# Fitting a helical minibinder to Foxtail mosaic virus TGBp1

The surface this binder covered on TGBp1, the movement and silencing protein of Foxtail mosaic virus, consisted mostly of loops, with a stretch of helix alongside. All structures and binding effects described here were computed, not measured.

Target sequence: MDSEIVERLTKLGFVKTSHTHIAGEPLVIHAVAGAGKTTLLRSLLELPGVEVFTGGEHDPPNLSGKYIRCAAPPVAGAYNILDEYPAYPNWRSQPWNVLIADNLQYKEPTARAHYTCNRTHRLGQLTVDALRRVGFDITFAGTQTEDYGFQEGHLYTSQFYGQVISLDTQAHKIAVRHGLAPLSALETRGLEFDETTVITTKTSLEEVKDRHMVYVALTRHRRTCHLYTAHFAPSA

Starting binder: GYTEKELAERIGRRFDIKPPGGVNLEEFLAFLKELRKDKSLSPKQQRNVRLAIITVEDLIDFIRAYNQ

Computed backbone of the complex, before any changes:
Amino acid sequence: MDSEIVERLTKLGFVKTSHTHIAGEPLVIHAVAGAGKTTLLRSLLELPGVEVFTGGEHDPPNLSGKYIRCAAPPVAGAYNILDEYPAYPNWRSQPWNVLIADNLQYKEPTARAHYTCNRTHRLGQLTVDALRRVGFDITFAGTQTEDYGFQEGHLYTSQFYGQVISLDTQAHKIAVRHGLAPLSALETRGLEFDETTVITTKTSLEEVKDRHMVYVALTRHRRTCHLYTAHFAPSA
Amino acid sequence: GYTEKELAERIGRRFDIKPPGGVNLEEFLAFLKELRKDKSLSPKQQRNVRLAIITVEDLIDFIRAYNQ
């Protein structure tokens, strides 16, 4: 089973790290947003004897029994895969065959990965550039290089669009005072929105200390993300 | 960066309110609080004035904290 998974990882453009997998230990896989993690998991779920669990949003049960289950102790005698493993507190103490996550979404310590993919096919170039400015190891692998759904503005002078996502408590309170039902960045983990407005009272994105919150907030949009900081710049 | 007069103008455009000429943020806030008392404002105009007041107050607090 391990060799079959590695073959699939290679076909999806995952790269082997310097941390060599040893038989009998969990295979650890890290993938950025839009790298094909969901496609991989859905293909593996079709294999006999494979069970897939998640620390995040699970599927409803179905008659086929082929669905992503809520995180629970692994099934004896099965090949057990745990998705979003940092969200499940018991991942270290249980006999998982595979641990997989978008590790950039998590503050918690993670295992050293055996395979990684830092290539996103979904996020636009400008979103990737913003994430790279704050030190995230993510690379644009899409086909469009223009301003594809990422726009910057100012917290105090710009209009708010779509779902408002806050990076700090002060920004959250401002949005509440405007009658906008904001979500904190962590509340949006596992969610997607057509359009988002990410807000902070910091003067630049680099000043937001909780880097995992920046990553989550900037990766929720399907079409457009607006990023508003408290810096003052003239409109073009 | 923007002067306080320019910020007042930008916030005014955001909420469809023309500030008096040459006002800083504190003067604009005072204008907005008087404008809020105008019973002839439409519900949309009343909402915009309220949101403009909130925005200007938050910005004044931000500038004071930033300058400390």
């Amino acid at each position: 089973m391990d060799s079959e998974i590695v073959e699939r990882l290679t076909k999806l453009g995952f790269v082997k790290t310097s941390h060599t997998h040893i038989a009998g230990e969990p295979l650890v896989i890290h993938a950025v947003a839009g790298a094909g993690k969901t496609t991989l998991l859905r293909s593996l779920l079709e294999l006999p004897g494979v069970e897939v669990f998640t620390g995040g949003e699970h599927d409803p049960p179905n008659l086929s029994g082929k669905y992503i289950r809520c995180a629970a102790p692994p099934v004896a005698g099965a090949y057990n895969i745990l998705d979003e493993y940092p969200a499940y507190p018991n991942w270290r103490s249980q006999p998982w065959n595979v641990l997989i996550a978008d590790n950039l979404q998590y503050k918690e310590p993670t295992a050293r990965a055996h395979y990684t993919c830092n290539r996103t096919h979904r996020l636009g170039q400008l979103t990737v550039d913003a994430l790279r400015r704050v030190g995230f190891d993510i690379t644009f692998a899409g086909t469009q290089t223009e301003d594809y759904g990422f726009q910057e503005g100012h917290l105090y002078t710009s209009q708010f669009y779509g779902q408002v996502i806050s990076l700090d408590t002060q920004a959250h309170k401002i949005a509440v005072r405007h009658g906008l039902a904001p979500l904190s960045a962590l509340e949006t983990r596992g969610l997607e929105f057509d359009e988002t407005t990410v807000i902070t009272t910091k003067t630049s994105l680099e000043e937001v200390k909780d880097r995992h919150m920046v990553y989550v907030a900037l990766t929720r949009h399907r079409r457009t993300c607006h990023l508003y900081t408290a810096h003052f710049a003239p409109s073009a | 960066g923007y002067t306080e007069k320019e910020l007042a103008e930008r916030i005014g455009r955001r909420f469809d309110i023309k500030p008096p000429g040459g006002v800083n943020l504190e003067e604009f806030l005072a204008f907005l609080k008087e404008l809020r008392k105008d019973k002839s404002l439409s519900p949309k105009q009343q909402r915009n004035v309220r949101l403009a007041i909130i925005t200007v107050e938050d910005l004044i607090d931000f500038i004071r904290a930033y300058n400390q």

The binder had 68 residues, so every residue numbered above 150 below is the target's. From binder helix 1, R14 hydrogen-bonded to the backbone of Y156 and S158. Along helix 3, T55 hydrogen-bonded to H178, D58 formed a salt bridge with R177, and L59 and F62 rested against Y156.

## Helices 1 and 3 around target Y156 and R177

The predicted effect of Y2->F/D58->L was unfavorable for binding. Y2 had only grazed F232 and A233, whereas D58 had paired with the positive charge of R177, which leucine cannot do. That was the likelier cause, although the design gave no reliable pose to inspect.

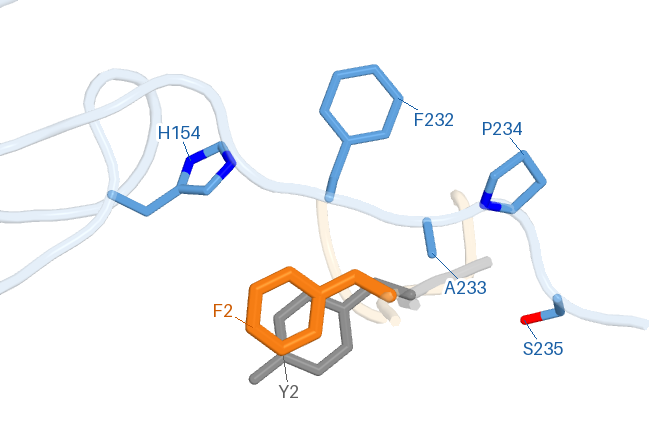
Y2->F near target H154, F232 and A233, with the old side chain gray, the new one orange and target residues blue. Dashes in these pictures mark polar contacts in a single prediction; the discussion ignores those that don't recur across predictions.

Predicted affinity after L7->Y/L59->I was about unchanged. Y7 lay more fully against T157 and F232 than leucine had and hydrogen-bonded to the H231 backbone, while I59 stayed on Y156. R14 lost some of its hold on S158 and Q159, perhaps offsetting the gains.

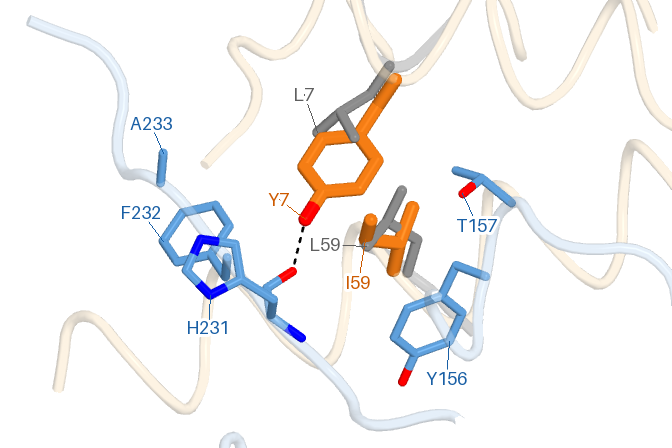
L7->Y/L59->I with target Y156, T157, H231 and F232.

In the L51->T/F62->Y variant, modelled binding was about as strong as in the running best. T51 still met H178. Y62 gained a hydrogen bond to the T201 backbone but gave up phenylalanine's packing against Y156, possibly an even trade.

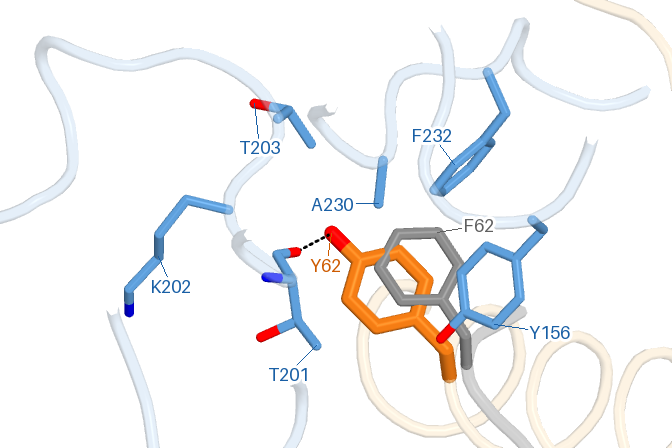
F62->Y among target Y156, T201, A230 and F232.

As for R50->E/L51->H, it was expected to bind much like the running best, still the starting design. Position 50 made no lasting target contact with either charge. H51 only brushed H178, but I54 picked up contact there and may have compensated.

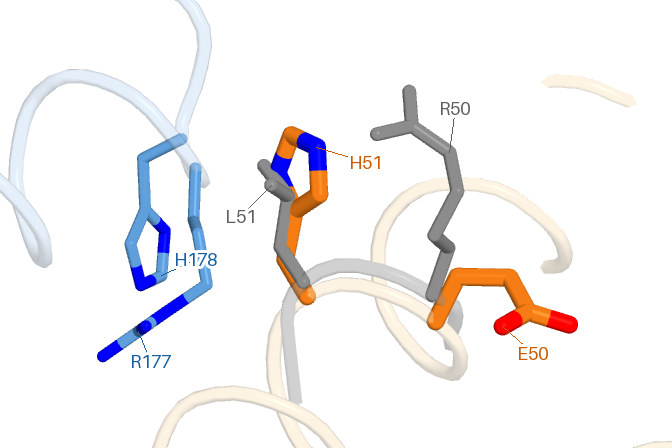
R50->E/L51->H with target R177 and H178.

What F62->H/R64->K did to predicted binding was improve it greatly, and this became the running best. H62 kept a ring against Y156 and F232 while adding hydrogen bonds to Y156 and the T201 backbone. Position 64 stayed off the target, so histidine, whose ring nitrogens can satisfy polar groups that phenylalanine cannot, was the probable contributor, though it was not tested alone.

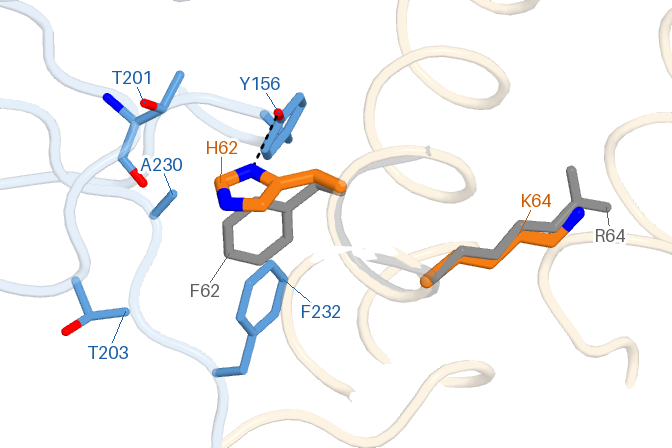
F62->H/R64->K with target Y156, T201 and F232.

The computed effect of I11->L/L59->I/Y66->F was strongly unfavorable. Position 11 remained marginal, and I59 kept leucine's partners. F66 held on to T203 but lost F232, and R14 lost hydrogen bonds to S158 and Q159. Either loss may have mattered, despite new contacts elsewhere.

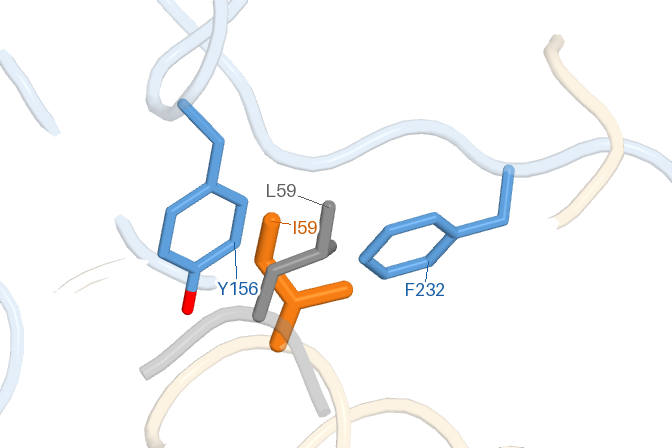
L59->I beside target Y156 and F232.

Expected affinity after F15->S/L59->I was sharply reduced, and the binder could not be placed with confidence. F15 had hardly reached H178, and L59->I had appeared in a neutral design, so the old contacts explained little. Small, polar serine may have weakened the binder's own packing.

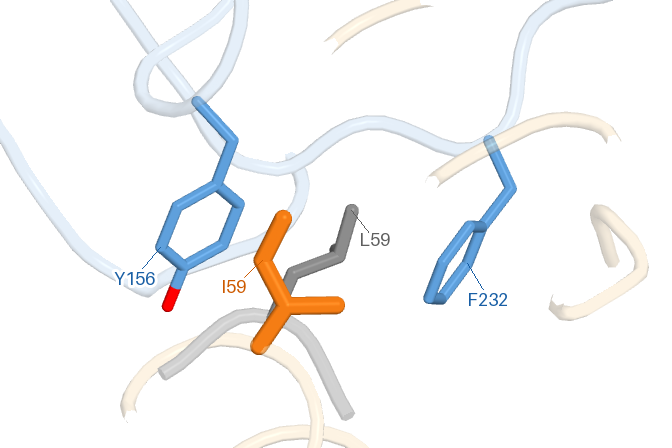
L59->I with target Y156 and F232.

## Binder position 62 and the N-terminal loop

In the G21->P/H62->D variant, predicted binding was far weaker than in the running best. D62 still hydrogen-bonded to Y156 but lost T201, suggesting that aspartate was too short or, lacking a donor, unsuited to that backbone. Position 21 stayed off the target, though proline could have strained its loop.

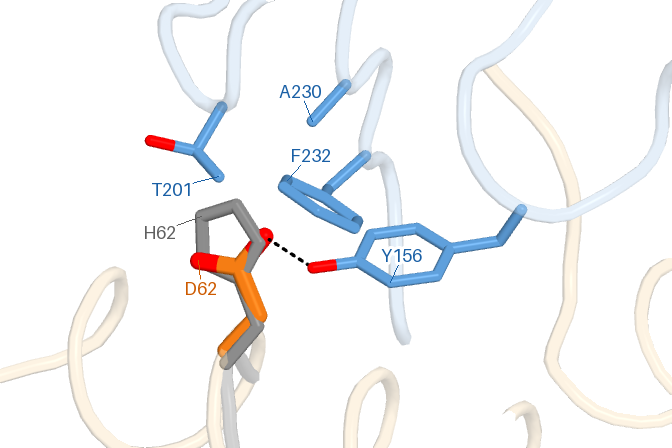
H62->D among target Y156, T201, A230 and F232.

With R14->V/I54->D/H62->V, the binder was predicted to hold on far more loosely, and no dependable pose emerged. Valine could reproduce none of the side-chain hydrogen bonds of R14 or H62, and aspartate replaced a hydrophobic contact with R177. The blame could not be divided.

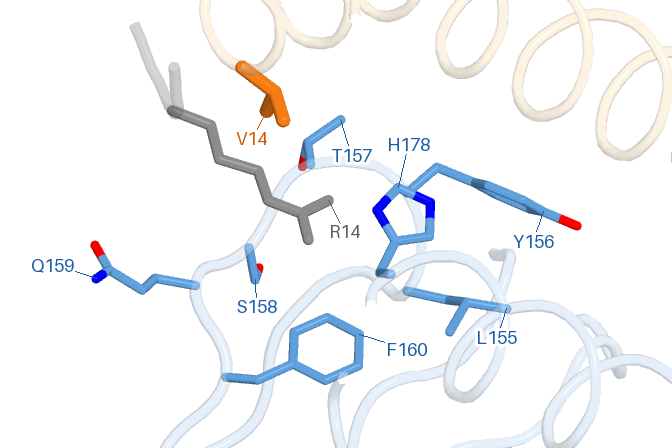
R14->V beside target Y156, T157, S158 and Q159.

What Y2->F/H62->Q/K64->R did to computed binding was essentially nothing. Like histidine, Q62 hydrogen-bonded to Y156 and the T201 backbone, suggesting that this bridge mattered more than a ring. F2 gained contact with H154 and the A233 backbone, Y66 lost F232, and R64 stayed clear of the target.

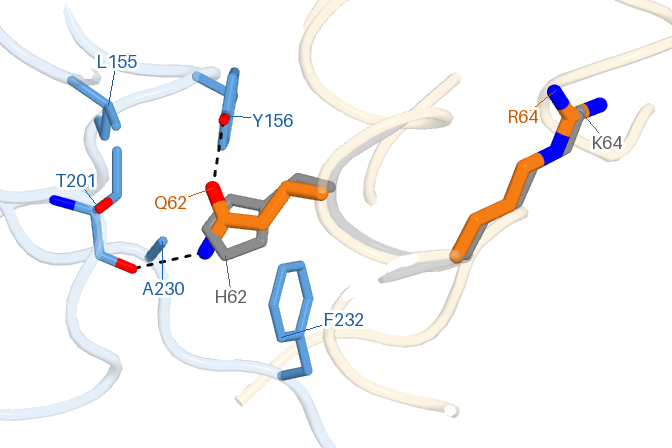
H62->Q/K64->R with target Y156, T201 and F232.

The modelled effect of Y2->F/E4->D/F31->W was roughly neutral. F2 reached H154, H231 and the A233 backbone, while positions 4 and 31 remained outside the interface. L51 slipped off H178 and L59 off F232, which may have cancelled the benefit.

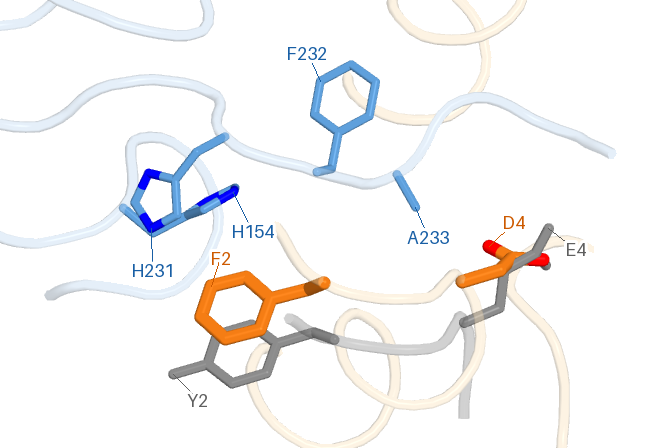
Y2->F/E4->D with target H154, H231, F232 and A233.

## The middle of binder helix 3

Predicted affinity after T55->Y/Y66->N fell steeply, leaving no trustworthy pose. T55 had sat against Y156 while hydrogen-bonding to H178, a space probably too tight for tyrosine. Asparagine also removed the ring that had covered T203 and F232.

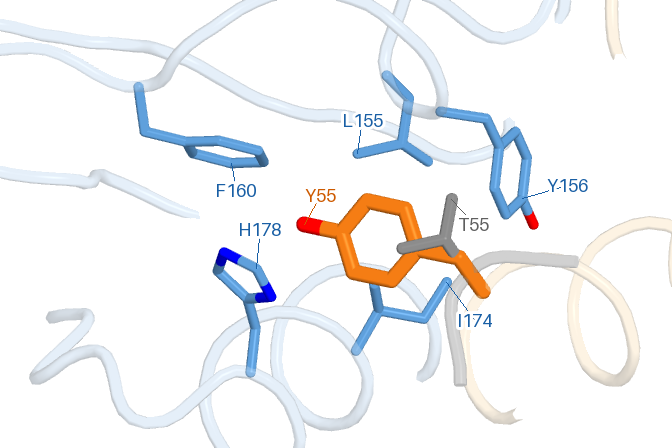
T55->Y among target Y156, F160, I174 and H178.

In the G1->W/I54->Q/D58->I variant, computed binding was much weaker than in the running best. W1 spread over T203 and H231 through A233, where glycine had offered little. However, Q54 only skimmed R177, and I58 touched it without a salt bridge. Extra hydrophobic contact apparently did not make up for the looser hold on this arginine.

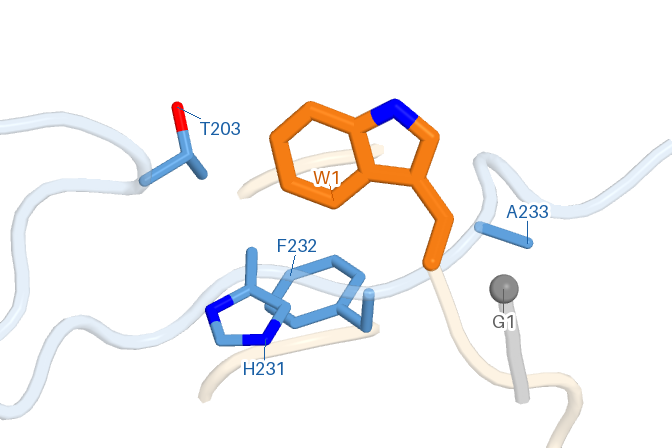
G1->W with target T203, H231, F232 and A233.

As for L7->Q/I54->Y/D58->R, it was expected to bind far more loosely, and its placement was uncertain. Swapping the acidic partner of R177 for another arginine plausibly caused repulsion. The bulkier Y54, or polar Q7 in place of a leucine that had brushed T157, could also have contributed.

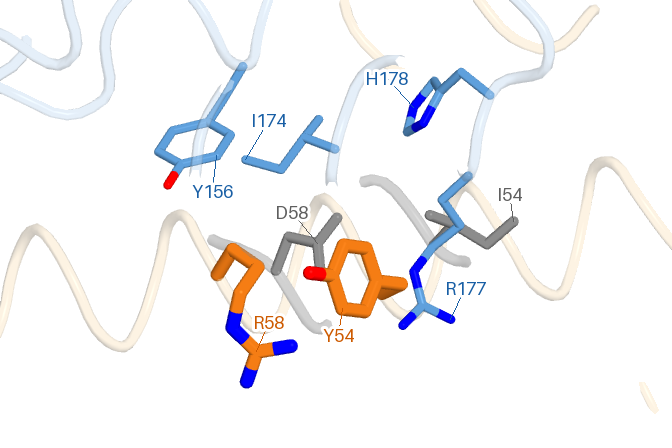
I54->Y/D58->R with target Y156, I174, R177 and H178.

## The start of binder helix 1, near target H154 and F232

What Y2->F/K5->E/L35->K did to predicted binding was improve it, and these edits joined H62 and K64 in the running best. F2 sat more firmly on A233 than tyrosine had, while positions 5 and 35 had no stable target contact before or after. Since Y2->F had also appeared in neutral designs, the contacts did not explain the gain well.

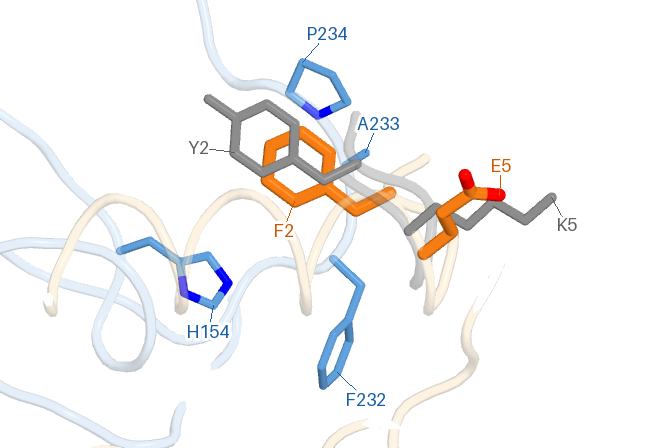
Y2->F/K5->E with target H154, F232, A233 and P234.

The computed effect of T3->S/L7->F was favorable, and both edits were kept. Position 3 stayed off the target, but F7 settled against H154, T157 and F232, where leucine had made only glancing contact. A larger aromatic side chain probably filled this space better. Tyrosine had brought no net gain here, perhaps because of its hydroxyl or the accompanying L59->I.

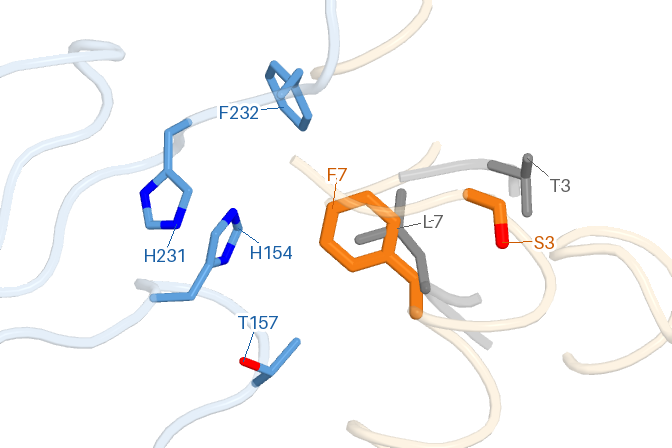
T3->S/L7->F with target H154, T157, H231 and F232.

Modelled affinity after F7->S/L51->S was greatly reduced. S7 lost H154 and F232 and scarcely reached T157, while S51 kept only a trace of contact with H178. R14 also lost packing. Serine was presumably too small to cover these surfaces.

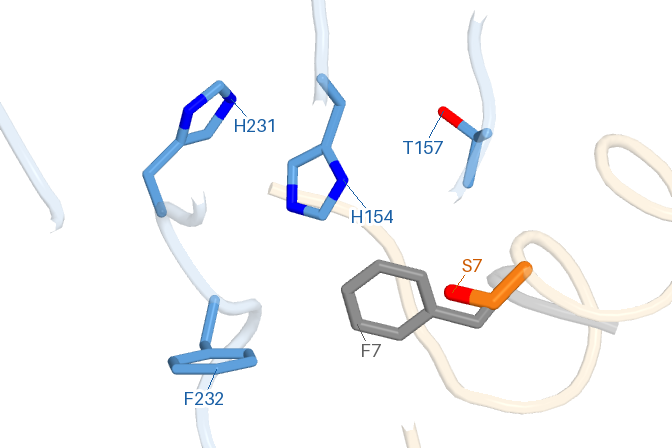
F7->S with target H154, T157, H231 and F232.

## The interface as a whole

The best design carried Y2->F/T3->S/K5->E/L7->F/L35->K/F62->H/R64->K. It had a confidently modelled interface and was predicted to bind far better than the starting binder.

Final sequence: GFSEEEFAERIGRRFDIKPPGGVNLEEFLAFLKEKRKDKSLSPKQQRNVRLAIITVEDLIDHIKAYNQ

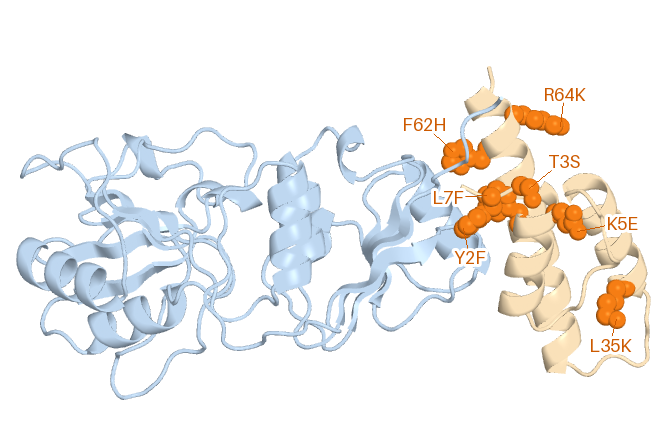
The final complex, with the target pale blue, the binder pale orange and side chains that differ from the start as orange spheres.

On binder helix 3, the predictions favored a side chain at 62 that could hydrogen-bond to both target Y156 and the T201 backbone, as histidine and glutamine did. The best designs also retained acidic D58 opposite R177, small polar T55 by H178, hydrophobic I54 and L59, and aromatic Y66 over T203 and F232. On helix 1, they favored phenylalanine at 7 against H154, T157 and F232, with R14 gripping the backbone of the Y156 loop.

The predictions argued against a hydrophobic or positive residue at 58, aspartate or valine at 62, bulk at 55, and small replacements for F7, R14, F15 or Y66. Every design combined edits, so each of these position-by-position preferences remained an inference.